# A nanobody against a UPF0158 family protein

The surface our nanobody covers is a stretch of helices and loops on a UPF0158 family protein from an unclassified Psychrosphaera. It mixes hydrophobic side chains with acidic groups and lysines.

The target: MIIDLDEIINAVEFVSASHVFDNEAYINRKSGDIIYIGDLIDEPAPSDLNEAGKYLQIPTKRALDLGKRLALDFTALNMPDKSGYILSVFSRSGAYERFKTLLDNRGQTENWYAYENNKIKVAVIDWCKANSINYT

The starting binder: DVQLVESGGGVVQPGGSLRLSCVASGYGYRLSVMGWYRQAPGKEREKVAHIFHTIFTPYADSAKGRFTISRDESKNTVYLQMNSLRPEDTAAYYCRAGDSEDEKEYWGQGTLVTVSS

Predicted complex (target, then binder):
């Protein structure tokens, strides 16, 4: 079975909000259905969720290394004069708020989202290959 | 600082419709999640509908089939189309927004919906 790549990417976005909403998502390996679980989902979790080999858990952006490293890489490419600043920003809490403020001040916000979207897509494709998930 | 302002509330008869709007100002970036909660007098605040980025839109059971959440990214605005309204939908409706990379959440001050015969 083949899964729409955009559905997998959307599931990654959903689970990446987990520190706010305790979100999880799984691929049913047989059906290709994506199962969503969290405080915002009224449907109960499947009773067979823990059955070995049946489900594959959707990774967070953090698990795909799409957090701090991505922001540092973007800064090095597009605002190299701010590489030291961003490194210090990510040593403290509130890093993404400060990073987004820098993006706004430099007119880089749309470039960042385009860069992030592309890197998410590449990472999800690589994850699918590593886990034998066929996608379109 | 992010500010959420709701509008579109009012008084409507059972079976009627209303469209709520929530404009996010002071935040020039894509918010990862926006949504609606409601609180009837003397009741706990409860979820209604949320939208994650552009596509995934979980609804509370009480809203499914009657309410539709949507987003206009260019206006930084989320909407709740409420159809087939019932007296039990009477509540203050609150907009909520958050960002998956930040622990902050934002709330509007609410807009009142009254459904009465």
């Amino acid at each position: 079975m083949i899964i729409d790549l955009d559905e997998i990417i959307n599931a990654v976005e959903f689970v990446s909000a987990s520190h706010v909403f305790d979100n999880e998502a799984y691929i049913n390996r047989k059906s290709g259905d994506i199962i969503y679980i969290g405080d915002l989902i009224d449907e109960p979790a499947p009773s067979d969720l823990n059955e070995a080999g049946k489900y594959l858990q959707i990774p967070t952006k953090r698990a795909l290394d799409l957090g701090k490293r991505l922001a540092l890489d973007f800064t090095a490419l597009n605002m190299p004069d701010k590489s030291g600043y961003i490194l210090s920003v990510f040593s403290r809490s509130g890093a993404y708020e400060r990073f987004k403020t820098l993006l706004d001040n430099r007119g880089q916000t749309e470039n960042w989202y385009a860069y992030e979207n592309n890197k998410i897509k590449v990472a999800v494709i690589d994850w699918c290959k590593a886990n034998s998930i066929n996608y379109t | 600082d992010v500010q959420l302002v709701e509008s579109g509330g009012g008084v409507v008869q059972p079976g009627g419709s209303l469209r709520l709007s929530c404009v996010a100002s002071g935040y020039g970036y894509r918010l990862s999640v926006m949504g609606w909660y409601r609180q009837a007098p003397g009741k706990e605040r409860e979820k209604v509908a949320h939208i994650f980025h552009t596509i995934f839109t979980p609804y509370a059971d009480s809203a499914k089939g009657r309410f539709t959440i949507s987003r206009d990214e260019s206006k930084n605005t989320v909407y709740l189309q409420m159809n087939s309204l019932r007296p039990e939908d009477t509540a203050a409706y609150y907009c909520r927004a958050g960002d998956s990379e930040d622990e902050k959440e934002y709330w509007g001050q609410g807009t009142l919906v009254t459904v009465s015969s």

All structures and binding effects here come from computation, not measurement. Numbering runs sequentially along each chain, without an antibody scheme. Each trial mutates the best design so far, which we call the parent.

## CDR2 and its neighboring loops

In trial 1, F52->S with P58->L is predicted to strongly disfavor binding. In the parent, binder F52 rests against target F14 and L40, and binder P58 against target I41. The variant cannot be placed reliably, so we can only infer that losing the ring may leave a hydrophobic patch uncovered.

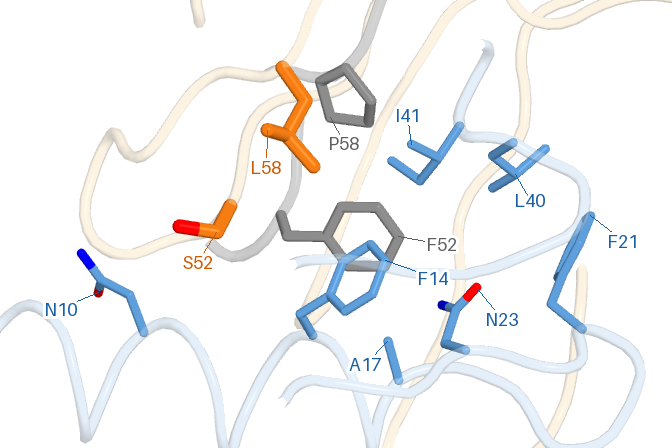
F52->S and P58->L near target F14, L40 and I41, with old side chains gray, new ones orange and target residues blue. These views use one predicted model apiece and draw its polar contacts as dashes; the text goes by what most predictions agree on, which may be fewer bonds.

In trial 2, the form carrying H53->R and E101->D is predicted to perform better than the parent. Arginine turns a hydrogen bond with target E13 into a salt bridge. The shorter aspartate keeps the bridges to target K61 and K100 and settles against the latter. Binder R30 also trades a backbone hydrogen bond to target Y113 for a bond to N117. We cannot divide the credit, and both mutations go forward.

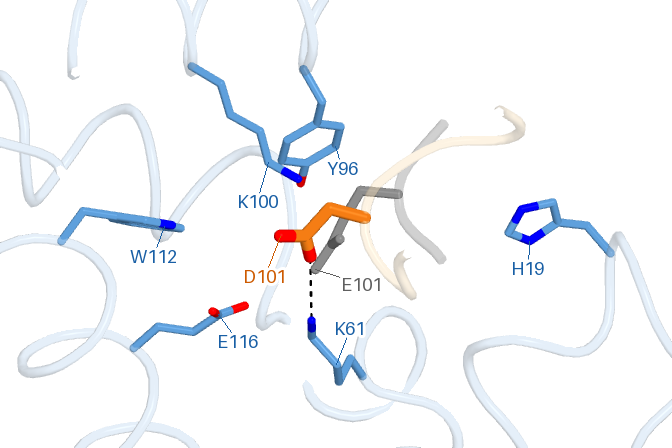
E101->D among target K61, Y96, K100 and E116.

Trial 3's variant, Y29->F with F56->L, performs far worse than the parent in the prediction. Position 29 still meets target K100, but leucine loses the contacts that binder F56 makes with target F14, Y36 and I41. The binder's framework also loses hydrogen bonds to target D39 and D42. Leucine plausibly fills this hydrophobic site less well.

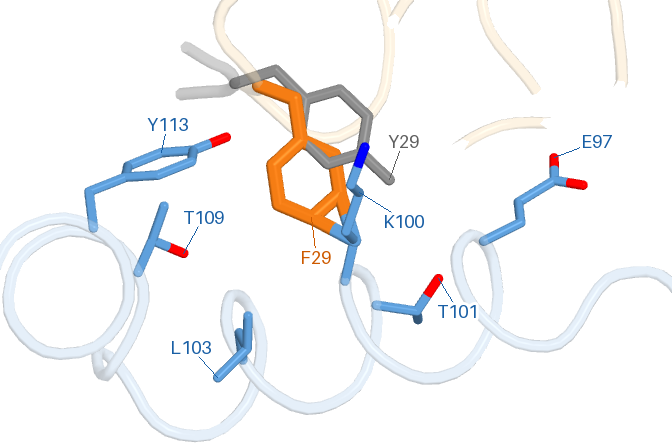
Y29->F beside target K100, T109 and Y113.

## CDR1, CDR3 and the charged helices

Trial 4 sets R30->D and D101->P against the parent, and the predicted advantage goes heavily to the parent. Binder R30 pairs with target E13 and E116, whereas aspartate puts a negative charge beside E116. Proline keeps contact with target Y96 but cannot pair with K61 or K100. New hydrogen bonds from CDR3 to the target's backbone apparently fail to compensate.

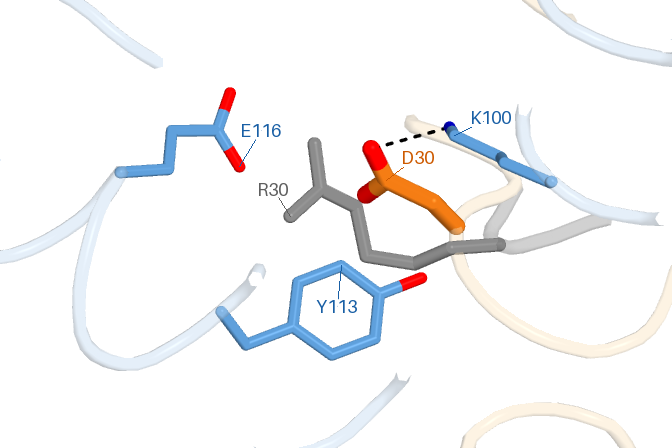
R30->D near target K100, Y113 and E116, with the old binder laid onto the new pose.

For trial 5 the mutations are Y29->W and Y59->F, and the computed call is greatly weakened binding. Tryptophan lies against target Y113 instead of K100, while position 59 stays at the fringe. Binder D61 loses its backbone hydrogen bond to target D42. These modest changes do not readily explain so large a drop.

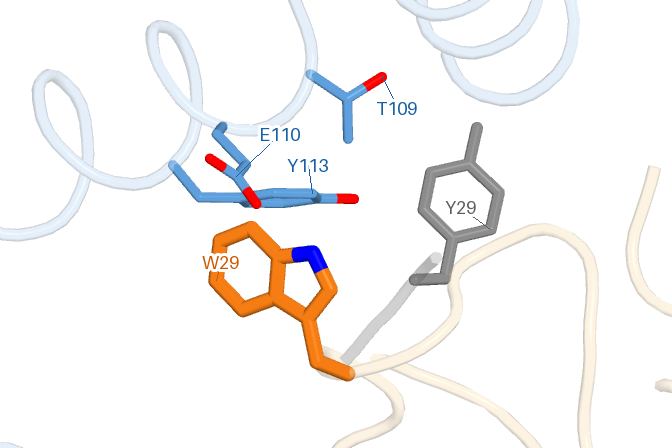
Y29->W near target T109, E110 and Y113, with the old binder superimposed on the new pose.

In trial 6, combining R30->N, S100->P and D102->G is expected to strongly disfavor binding. Asparagine still meets target Y113 but gives up the bridges to E13 and E116. Proline lacks serine's hydroxyl and loses the hydrogen bonds to target E13 and K61, and binder D101 also lets go of that lysine. Glycine preserves the backbone bond to target H19, so the lost polar contacts elsewhere are the likelier cost.

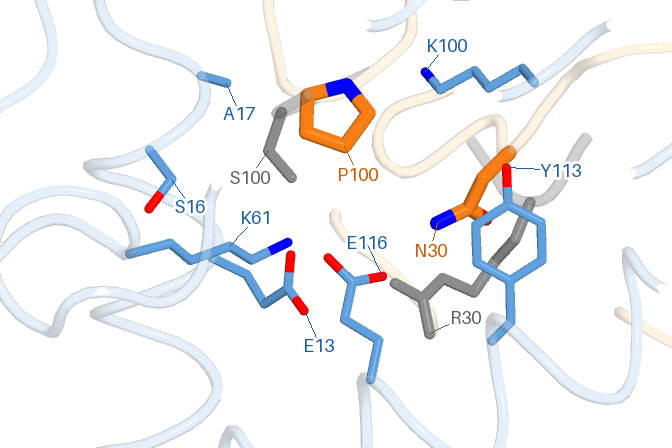
R30->N and S100->P with target E13, K61, Y113 and E116.

In trial 7, the Y29->Q and D102->N form is modelled as performing worse than the parent. Glutamine loses the tyrosine's contact with target K100 and finds no lasting partner. Asparagine gives up the backbone hydrogen bond to target H19 and only grazes Y96 and K100. Either loss could matter.

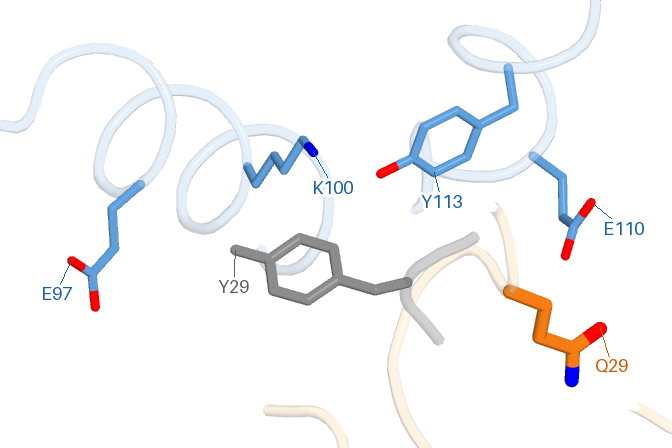
Y29->Q near target E97, K100 and Y113.

Trial 8's variant carries Y29->F, R53->K and F56->L, and is predicted to fall far below the parent. Position 29 slips off target K100. Lysine keeps arginine's charge but loses its bridge to target E13, and leucine again disengages from target F14, Y36 and I41. Even conservative substitutions can shed contacts.

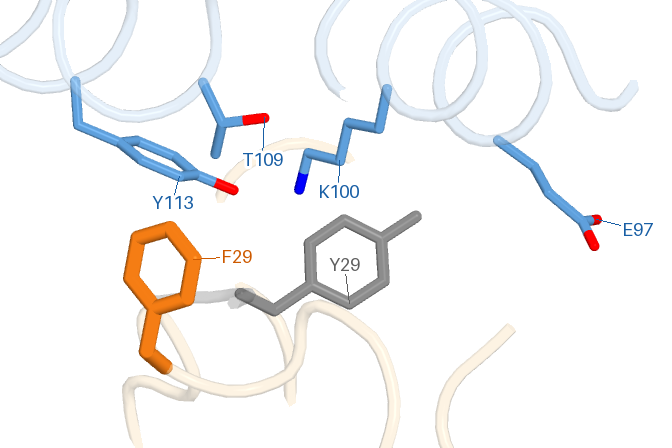
Y29->F with target E97, K100, T109 and Y113.

Trial 9 compares G28->K, Y29->F and I55->F with the parent, and the prediction is roughly a tie. Lysine reaches target D104 for a salt bridge that glycine cannot make, and binder F29 spreads across target K100, T109 and Y113. Position 55, however, leaves target D6 and N10, while binder R30 swaps target E116 for E110. Gains and losses may cancel, and the parent stays.

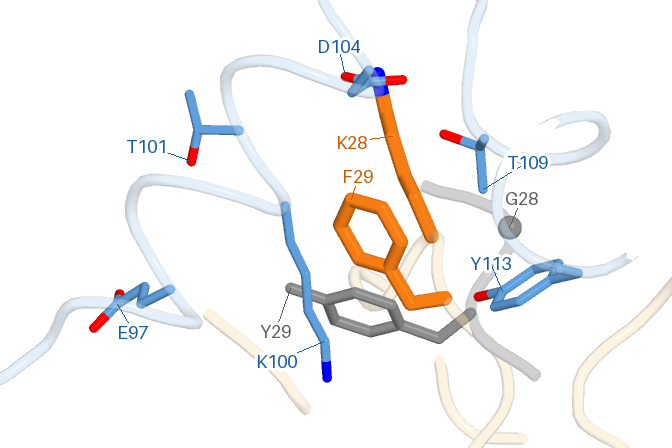
G28->K and Y29->F beside target K100, D104, T109 and Y113.

For trial 10, with D99->S and S100->Y, the computed call is much weaker binding. Serine cannot keep the aspartate's bridge to target K100. Tyrosine lies against target S16 and A17 but forfeits the hydrogen bonds to E13 and K61. Binder R30 and D101 lose bridges to target E116 and K61, respectively, suggesting that the disruption spreads through the charged network.

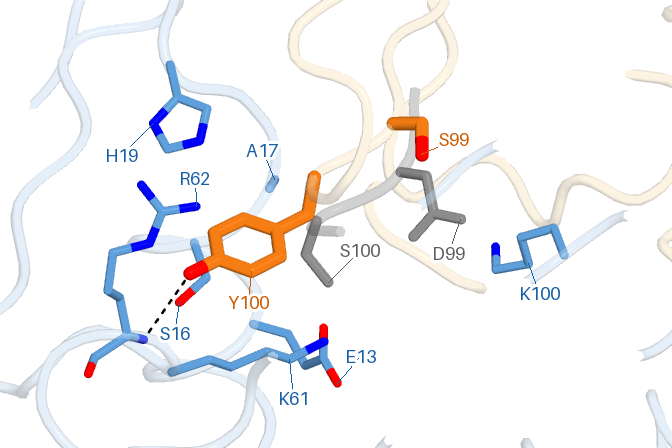
D99->S and S100->Y near target S16, A17, K61 and K100.

In trial 11, Y29->F, S32->D and E105->D together have a roughly neutral influence on predicted binding. Binder F29 adds target D104, T109 and Y113 to its contacts. But binder D32 brings like charge near target E13, position 105 loses its faint touch on target V20, and CDR3 loses bonds to target K61. These effects seem to offset each other, and nothing is carried forward.

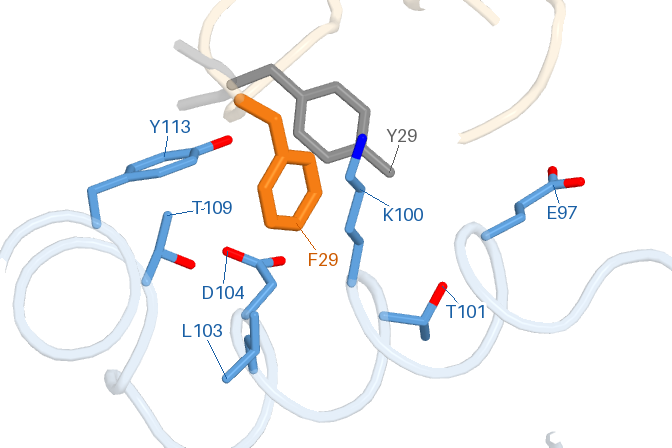
Y29->F among target K100, D104, T109 and Y113.

## Around the hydrophobic patch

In trial 12, the form with F56->L and D101->E is predicted to perform worse than the parent. This time leucine holds on to target F14 and Y36, losing only I41. Glutamate, the starting residue at 101, keeps the bridge to target K100 but misses K61. A new hydrogen bond from binder E103 to target H19 apparently does not cover the losses.

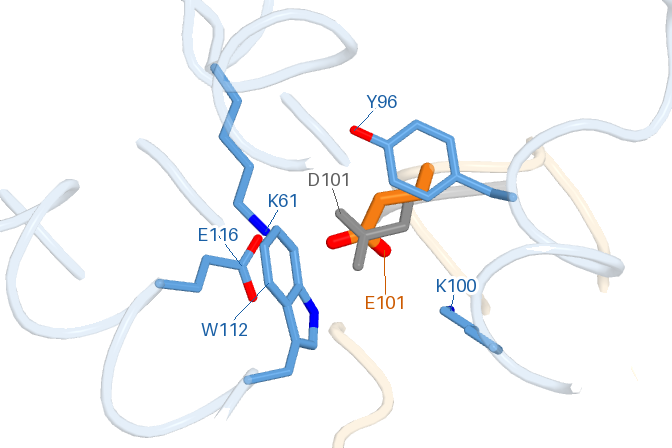
D101->E beside target K61, Y96, K100 and E116.

Trial 13's variant, with Y29->F, I55->F and P58->I, is predicted to outperform the parent. Where proline meets only target I41, isoleucine reaches F14, L40 and I41. Position 29 keeps target K100, and position 55 again leaves target D6 and N10. The two phenylalanine mutations also appear in the tie of trial 9, which points toward better hydrophobic filling at 58 without isolating it. All three mutations enter the new parent.

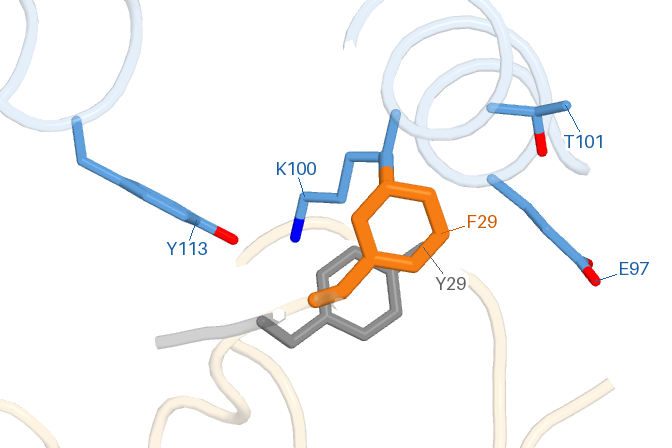
Y29->F near target E97, K100, T101 and Y113.

## Across the CDR2 and CDR3 face

Trial 14 puts R53->K, T54->I and S100->Y against this parent, and the computed advantage lies with the parent. Lysine keeps a bridge to target E116 but loses the one to E13. Isoleucine still touches target E13 but has no hydroxyl to bond with N10. Tyrosine trades the hydrogen bond to target K61 for broader packing and a backbone bond to target H19. The added bulk seems a poor exchange for those polar contacts.

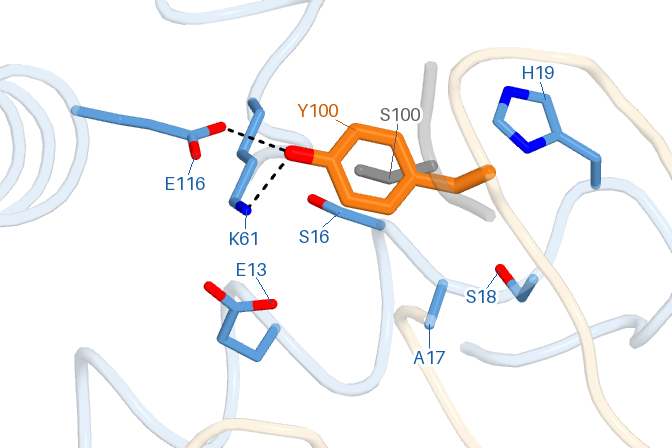
S100->Y among target S16, A17, H19 and K61.

For trial 15 the mutations are F52->W, R96->P and D102->E, and predicted binding is weakened. Tryptophan retains target E13, F14 and L40 and adds a hydrogen bond to the E13 backbone. Glutamate engages target H19 and the stretch from G94 to E97, where the parent's aspartate has no stable partner. Proline, though, loses arginine's contact with target F21 and may distort the base of CDR3.

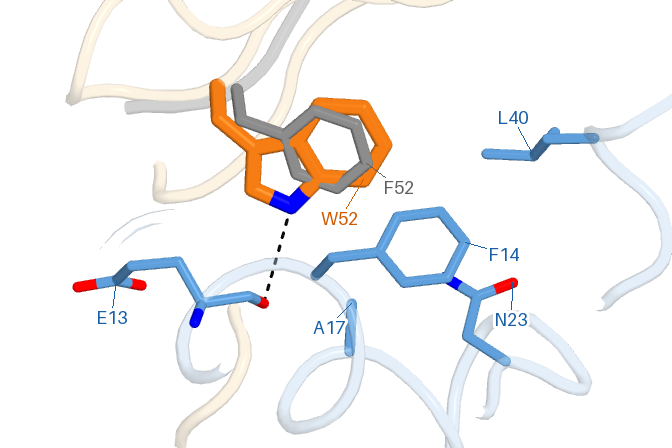
F52->W beside target E13, F14 and L40.

In trial 16, R53->I with K104->Q is expected to have about a neutral influence on binding. Isoleucine touches target E13 but gives up arginine's bridges to E13 and E116, and glutamine loses the bridge to target E97. Removing positive charge near target K61 may help, but the contacts do not fully explain the tie. We keep the parent.

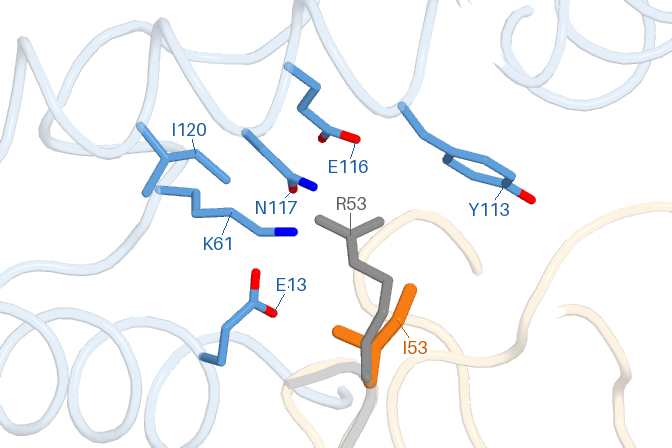
R53->I near target E13, K61, E116 and N117.

In trial 17, the G98->V and E105->D form is predicted to perform better than the parent. Valine rests against target F21, where glycine makes no lasting contact, and the shorter aspartate draws back from target V20. Binder R30 returns from target E110 to E116, while binder F29 leaves target K100. Covering the F21 ring is a plausible source of the gain, though the mutations are tested together. Both are kept.

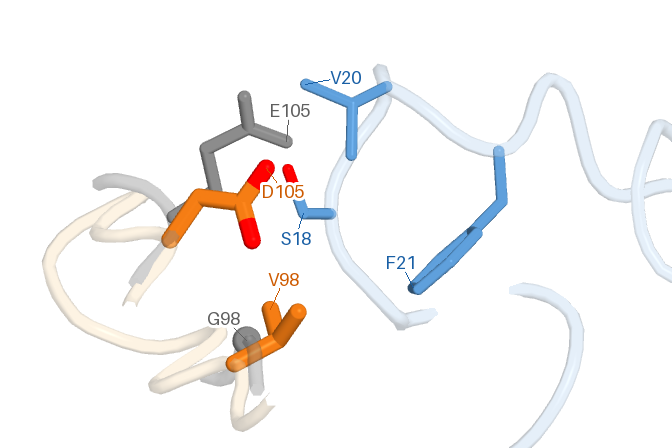
G98->V and E105->D with target S18, V20 and F21.

## The whole interface

The best design is the one from trial 17, carrying Y29->F, H53->R, I55->F, P58->I, G98->V, E101->D and E105->D. It is predicted to bind far better than the start, and its interface is modelled with confidence.

Its sequence: DVQLVESGGGVVQPGGSLRLSCVASGYGFRLSVMGWYRQAPGKEREKVAHIFRTFFTIYADSAKGRFTISRDESKNTVYLQMNSLRPEDTAAYYCRAVDSDDEKDYWGQGTLVTVSS

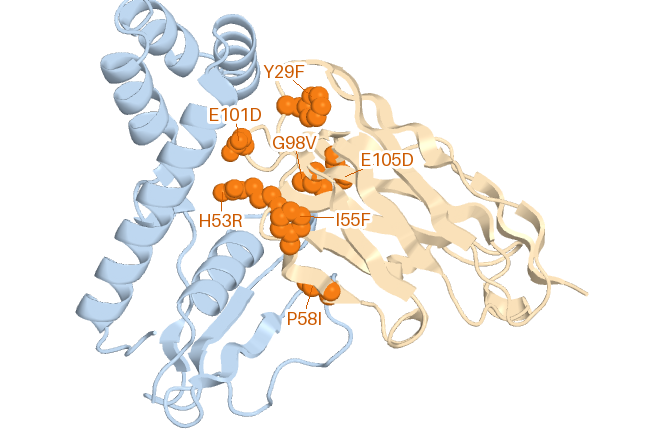
The final complex, with the target pale blue, the binder pale orange and side chains that differ from the start as orange spheres.

So what does this target want? Because every trial changes several residues, the preferences are inferences. The predictions favor hydrophobic cover over target F14, Y36, L40 and I41, supplied by phenylalanines at binder 52 and 56 and isoleucine at 58. They also favor covering target F21, here with binder V33, R96 and V98.

Around those patches, they favor complementary charge: arginine at binder 30 toward target E116, and aspartates at binder 99 and 101 toward target K100. Small hydroxyl side chains suit binder 54 and 100. Binder 53 is less clear-cut, since arginine accompanies a gain, isoleucine a tie and lysine only losses. Binder 29 tolerates tyrosine or phenylalanine.

The binder changes to avoid, going by the predicted losses, are serine at 52, leucine at 56, aspartate or asparagine at 30, tyrosine at 100, and proline at 96, 100 or 101.